User: Which surface of this transcriptional regulator does the nanobody cover?

Target: MKVKMYGSTDSVSSAKAQRWLDNHQLIYQFVDLDKKQLTREEVAELCHLENVYVERLFIVWSTAFKKIQSDFSSNGEEQLLLLCKKHHHLLRRPLIIIDDVLFVGYNERLLEELILQD

Starting nanobody: QVQLVESGGGVVQPGRSLRLSCAASGFTLSDVASGWYRQAPGKQRELVAYISPSGDTTNYADSVKGRFTISRDNSKNTMYLQMNSLKPEDTAVYYCAAPALSSSESSFLHWGQGTQVTVSS

Backbone model:
Amino acid sequence: MKVKMYGSTDSVSSAKAQRWLDNHQLIYQFVDLDKKQLTREEVAELCHLENVYVERLFIVWSTAFKKIQSDFSSNGEEQLLLLCKKHHHLLRRPLIIIDDVLFVGYNERLLEELILQD
Amino acid sequence: QVQLVESGGGVVQPGRSLRLSCAASGFTLSDVASGWYRQAPGKQRELVAYISPSGDTTNYADSVKGRFTISRDNSKNTMYLQMNSLKPEDTAVYYCAAPALSSSESSFLHWGQGTQVTVSS
Repeated sequence: MKVKMYGSTDSVSSAKAQRWLDNHQLIYQFVDLDKKQLTREEVAELCHLENVYVERLFIVWSTAFKKIQSDFSSNGEEQLLLLCKKHHHLLRRPLIIIDDVLFVGYNERLLEELILQD
Repeated sequence: QVQLVESGGGVVQPGRSLRLSCAASGFTLSDVASGWYRQAPGKQRELVAYISPSGDTTNYADSVKGRFTISRDNSKNTMYLQMNSLKPEDTAVYYCAAPALSSSESSFLHWGQGTQVTVSS
């Protein structure tokens, strides 16, 4: 089972998700969203997951997002790539990827159902 | 390129101690949850000790709890397993493991080459 989590140390939901992963002794990679910049590989990963779009990945209701929203002239994939590259601090957290399936936020029931199906 | 290199194994008498080291290169250990596995002859690999990315959470197999301690030195990018009060049933090849960081090819985990620990009188 391949596990990667994007999150932050000051997010309650991220801390709950890490505790869940640690309690299940899952070997996982952690990506700190408070770092200065995502790598090219991290941007590509987030943007090429199935069924991803801006409202799923970003805190679109925030004042910070609304301030930059009018600056985008493109939609879809180009907008998503630019947001991940330039505005990763507006990503929802945590983002959990298990075998290329994306989970947004911490939902223990959903995570447990996936583990049981495997 | 990702590499994990175990060292510190050997032949020891029961009740003695060993310290295993796992030197990592090509990635940062504090970015991953990682652990030590062991494989006794004729058995499957089993997780022995686990450490979270922050290092704040550790877990152990019941058979080693209280005797083994996992730790990490981030400045050396090296993970350790302190094994105290060794028993014959601890005889195995010990492997360190980290998440597979390249994409969809083979195993979900990267393994080191392994280091043999033999506990016998």

Reply: It covers the target's strand from Tyr28 to Phe30, the preceding loop and helix end, and the N-terminus. All structures and outcomes here are computed predictions, not assay results. Numbering is sequential along each chain, rather than by an antibody scheme.

User: Each round alters the parent, the best nanobody so far. What does Ala33Gly do?

Reply: Ala33, in CDR1, rests against target Ile27 and Tyr28, with a backbone-to-backbone hydrogen bond to Tyr28. Computed binding goes down sharply, and no reliable pose emerges. Glycine probably removes packing and loosens the paired backbone.

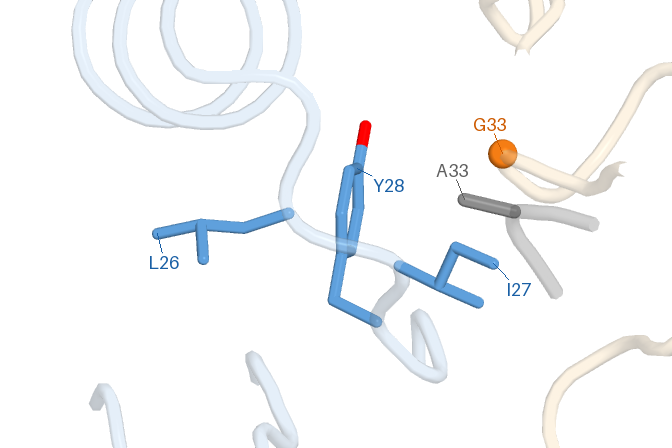
Ala33Gly near target Leu26, Ile27 and Tyr28, with the old side chain gray, the new orange and target residues blue. Here and below, any dashes link polar atoms that lie close in one sampled model; only those that persist from model to model count as bonds in the text.

User: What about Val32Leu with Gly35Leu?

Reply: In CDR1, Val32 leans on target Gln29, while Gly35 grazes Ile27. The variant is a far poorer predicted binder, with no dependable placement. Either leucine might crowd its surroundings.

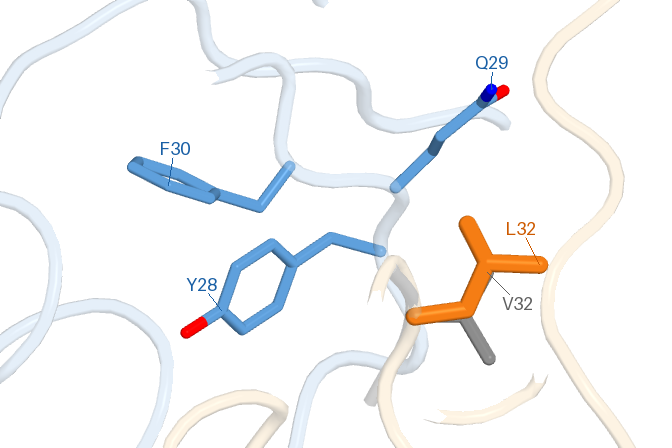
Val32Leu laid onto the parent's pose, near target Tyr28, Gln29 and Phe30.

User: And Ala98Phe with Phe108Leu, in CDR3?

Reply: Ala98 skims target Ile27, and Phe108 lies against Met1 and Lys2. The pair underperforms in silico. Leu108 keeps only the Met1 contact, and Phe98 adds bulk without gaining packing, so either could be responsible.

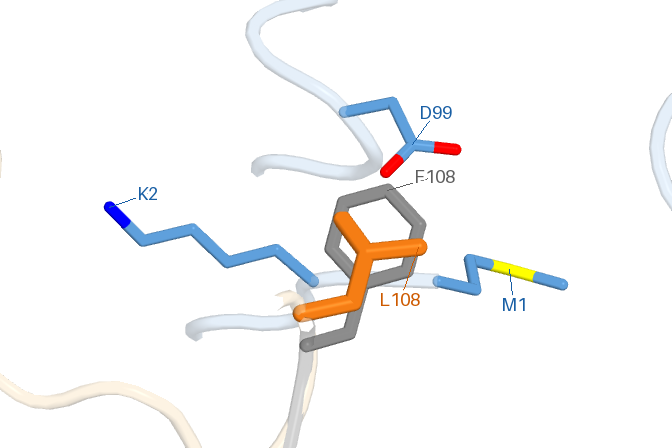
Phe108Leu beside target Met1, Lys2 and Asp99.

User: How do Asp31Trp and Asn59Arg fare?

Reply: Asp31, in CDR1, pairs backbones with target Phe30. Asn59, in CDR2, hydrogen-bonds to the backbone of target Asp22 and touches Gln25. The modelled interface improves, making this the parent. Trp31 keeps the pairing, and Arg59 bonds to target Asn23 while still touching Gln25, though binder Ala33 loses its Ile27 contact. Arginine's reach may help, but neither replacement is tested alone.

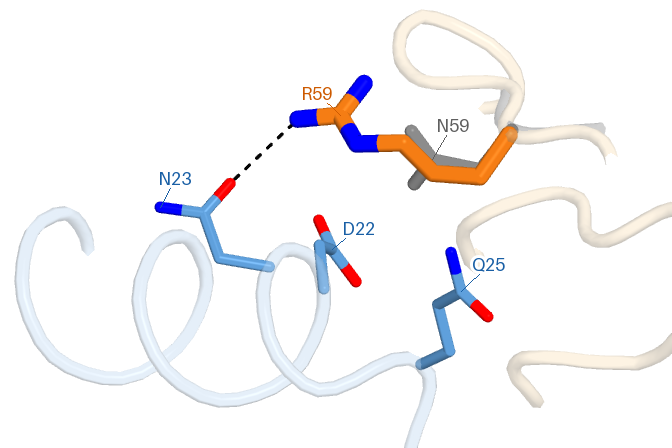
Asn59Arg beside target Asp22, Asn23 and Gln25.

User: What happens with Pro99Ala and Ser102Asn?

Reply: In CDR3, Pro99 spans target Ile27, Tyr28 and Gln29, and Ser102 has a backbone hydrogen bond with Lys2. The pair is predicted to destabilize the complex severely, leaving its arrangement uncertain. Losing proline's packing and rigidity is one plausible cause.

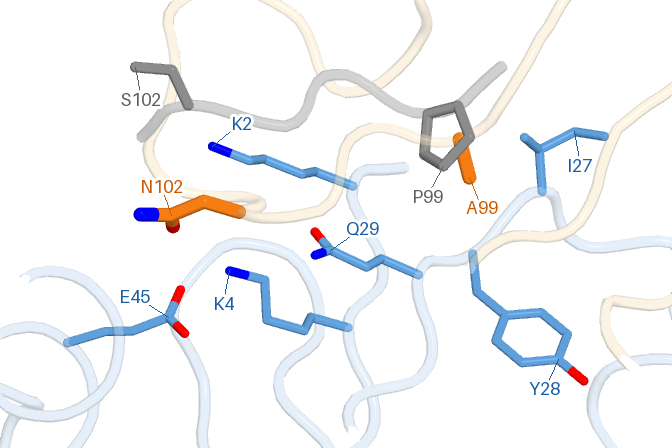
Pro99Ala and Ser102Asn laid onto the parent's pose, near target Lys2, Ile27, Tyr28 and Gln29.

User: And Trp31Asp with Ser52Asn?

Reply: Trp31 pairs with the backbone of target Phe30, while Ser52, in CDR2, scarcely reaches Asp22. Computed binding goes up, and both replacements carry forward. Asn52 sits against target Asp22 and hydrogen-bonds to it, although binder Ser102 loses its bond with Lys2. The restored Asp31 keeps the pairing, so the gain may come from asparagine's amide, a good partner for an acid.

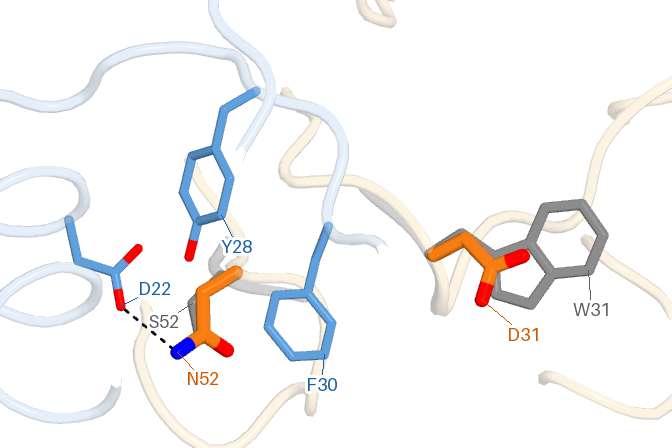
Trp31Asp and Ser52Asn with target Asp22, Tyr28 and Phe30.

User: What does Pro53Phe do?

Reply: Pro53, in CDR2, nestles against target Tyr28 and Phe30. This is a poorer predicted binder. Phenylalanine keeps both contacts and adds target Gln18, so contacts don't explain the drop. Proline may hold the loop in shape.

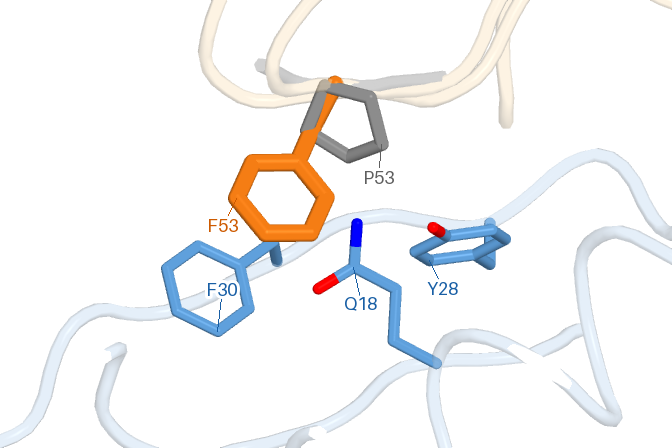
Pro53Phe among target Gln18, Tyr28 and Phe30.

User: How about Val32Met?

Reply: Val32 touches target Gln29. The modelled interface deteriorates. Methionine keeps that contact, but binder Leu101 loses its own with Gln29, suggesting that the longer side chain displaces CDR3.

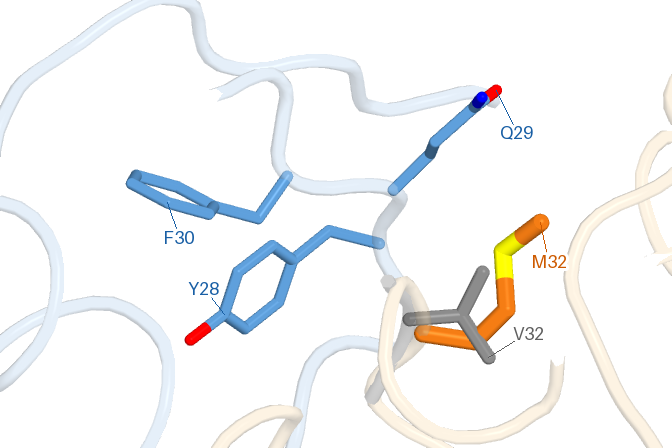
Val32Met beside target Tyr28, Gln29 and Phe30.

User: And Leu101Val with Phe108Tyr?

Reply: In CDR3, Leu101 meets target Gln29, and Phe108 meets Met1 and Lys2. Computed binding is about the same, so the parent stays. Both conservative replacements preserve those contacts.

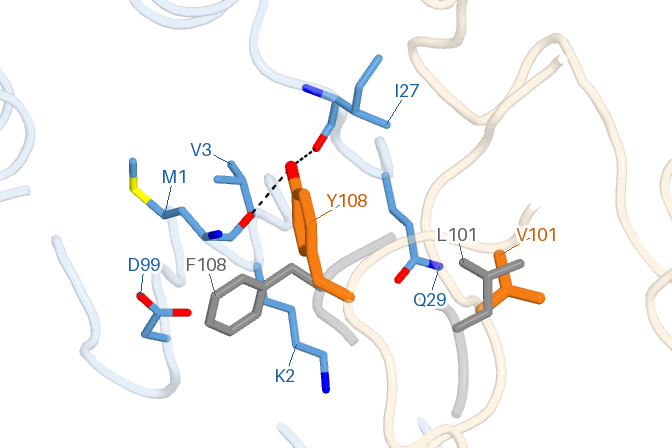
Leu101Val and Phe108Tyr near target Met1, Lys2, Ile27 and Gln29.

User: What comes of Asp31Arg with Asn52Leu?

Reply: Asp31 pairs backbones with target Phe30, and Asn52 bonds to Asp22. The variant underperforms badly in silico and cannot be placed with confidence. Leucine's side chain cannot hydrogen-bond to the acid, a likely cost, though arginine may contribute.

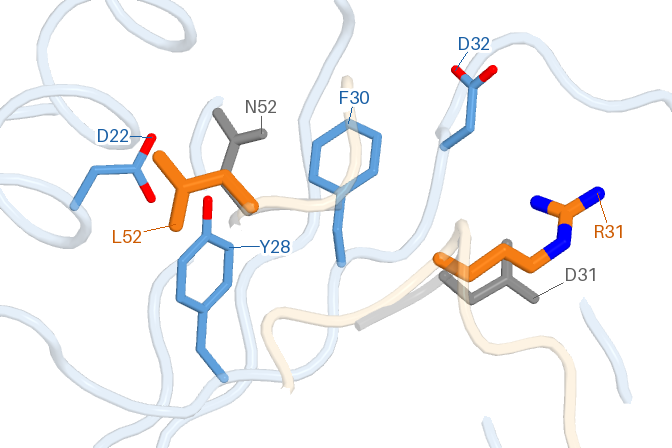
Asp31Arg and Asn52Leu laid onto the parent's pose, near target Asp22, Tyr28, Phe30 and Asp32.

User: What about Arg59Asn with Phe108Tyr?

Reply: Arg59 bonds to target Asn23 and touches Gln25, while Phe108 covers Met1 and Lys2. Predicted binding holds level, and the parent remains. The packing survives without the Asn23 bond, suggesting that arginine is dispensable in this background.

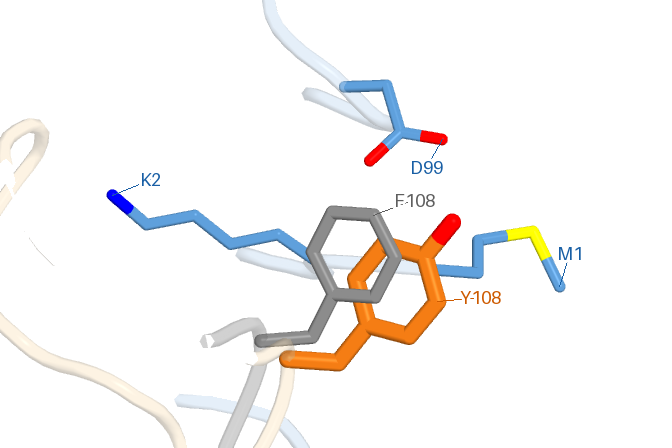
Phe108Tyr beside target Met1, Lys2 and Asp99.

User: And Ser103Leu?

Reply: Ser103, in CDR3, only brushes target Lys2. This replacement is predicted to stabilize the complex and enters the parent. Leu103 settles against target Glu45 and Ile97, with backbone hydrogen bonds to Lys2 and Glu45. Binder Ala100 now touches Lys2, while binder Leu101 and Glu105 gain backbone bonds to target Lys4 and Lys2, respectively. A hydrophobic anchor apparently helps seat the whole loop.

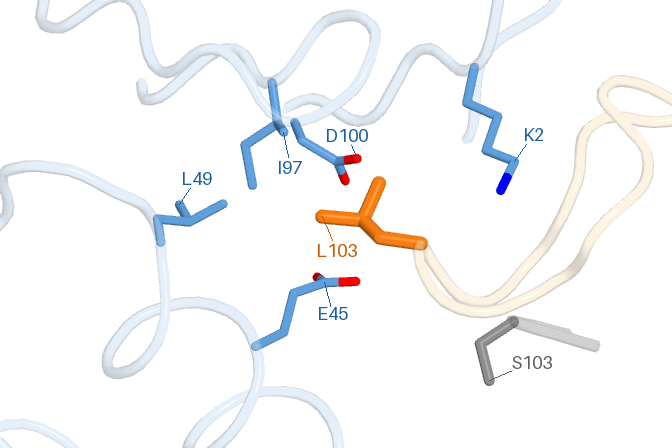
Ser103Leu, with the old binder laid onto the new pose, near target Lys2, Glu45, Leu49 and Ile97.

User: How do Leu103Ile and Leu109Gln compare?

Reply: Leu103 holds those contacts with target Lys2, Glu45 and Ile97, and Leu109, also in CDR3, rests on Ile27. Computed binding hardly moves, so neither is kept. Ile103 adds packing with target Lys2, Lys4 and Asp100, whereas Gln109 nearly loses Ile27. The effects may cancel.

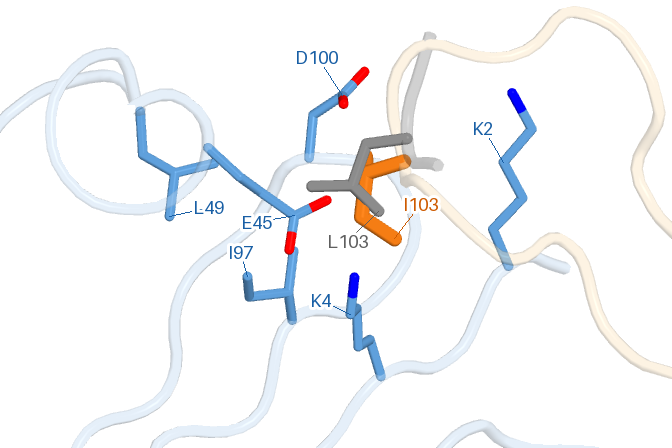
Leu103Ile among target Lys2, Lys4, Glu45, Ile97 and Asp100.

User: What does Ser107Gly do?

Reply: Ser107, in CDR3, has only glancing contact with target Lys2. The variant roughly matches the parent in silico and is set aside. Glycine is equally peripheral, so the hydroxyl probably contributes little.

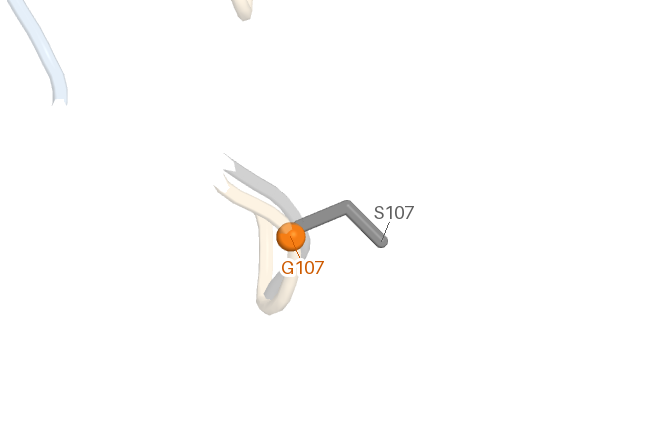
Ser107Gly, with no target residue close enough to draw.

User: And Gly35Arg with Ser104Lys?

Reply: Gly35 grazes target Ile27, and Ser104, in CDR3, skims Lys2. Computed binding goes down steeply, with no trustworthy pose. Like leucine earlier, arginine may be too large for position 35, though Lys104 could also repel target Lys2.

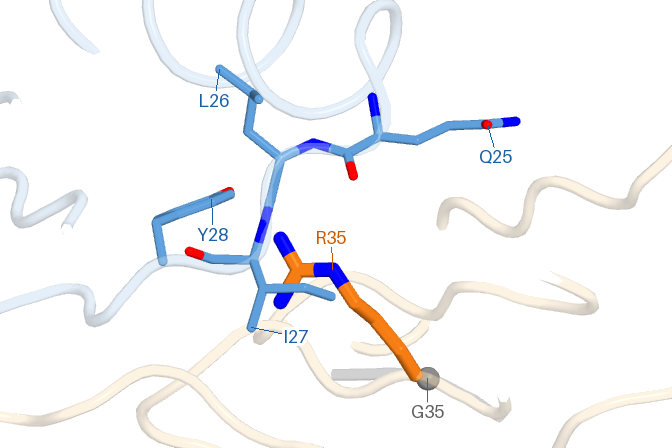
Gly35Arg laid onto the parent's pose, near target Gln25, Leu26, Ile27 and Tyr28.

User: What about Thr57Asn with Phe108Ile?

Reply: Thr57, in CDR2, touches target Asp22, and Phe108 lies against Met1 and Lys2. Predicted binding is essentially unchanged, so the parent stands. Asn57 adds a hydrogen bond to Asp22, while Ile108 loses Lys2. These changes may offset each other, or both may matter little.

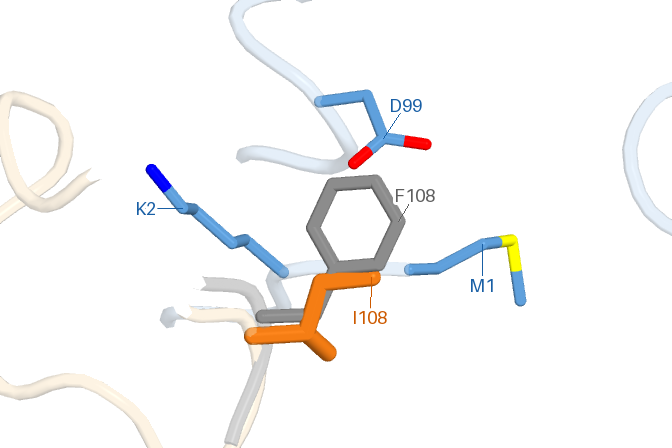
Phe108Ile beside target Met1, Lys2 and Asp99.

User: Which design ranks highest overall?

Reply: The one carrying Ser52Asn, Asn59Arg and Ser103Leu. It is a far better predicted binder than the start, with a confidently modelled interface.

Its sequence: QVQLVESGGGVVQPGRSLRLSCAASGFTLSDVASGWYRQAPGKQRELVAYINPSGDTTRYADSVKGRFTISRDNSKNTMYLQMNSLKPEDTAVYYCAAPALSLSESSFLHWGQGTQVTVSS

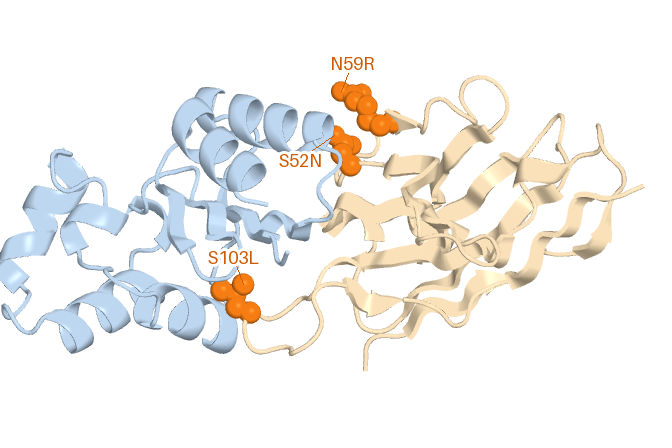
The final complex, with the target pale blue, the binder pale orange and side chains differing from the start as orange spheres.

User: So what does this target want from a binder?

Reply: The predictions favor backbone pairing from binder positions 31 and 33 to target Phe30 and Tyr28, supported by compact side chains: the binder's Val32, Ala33, Pro53 and probably Pro99. Position 31 accepts aspartate or tryptophan.

Around target Asp22 they favor hydrogen-bond donors, namely binder Asn52 and Tyr50. That tyrosine, never varied, also lies along the target loop from Gln25 to Ile27. Binder position 59 appears to accept arginine or asparagine.

In CDR3, the most clearly attributable gain is a branched hydrophobic residue at 103, against target Glu45 and Ile97. An aromatic ring at binder position 108 preserves contact with both target Met1 and Lys2, though it may not be essential.

The predictions argue against glycine at binder position 33, longer side chains at 32 and phenylalanine at 53. Bulk at 35 or 98, leucine at 52 and alanine at 99 also look best avoided, although that evidence comes only from paired replacements.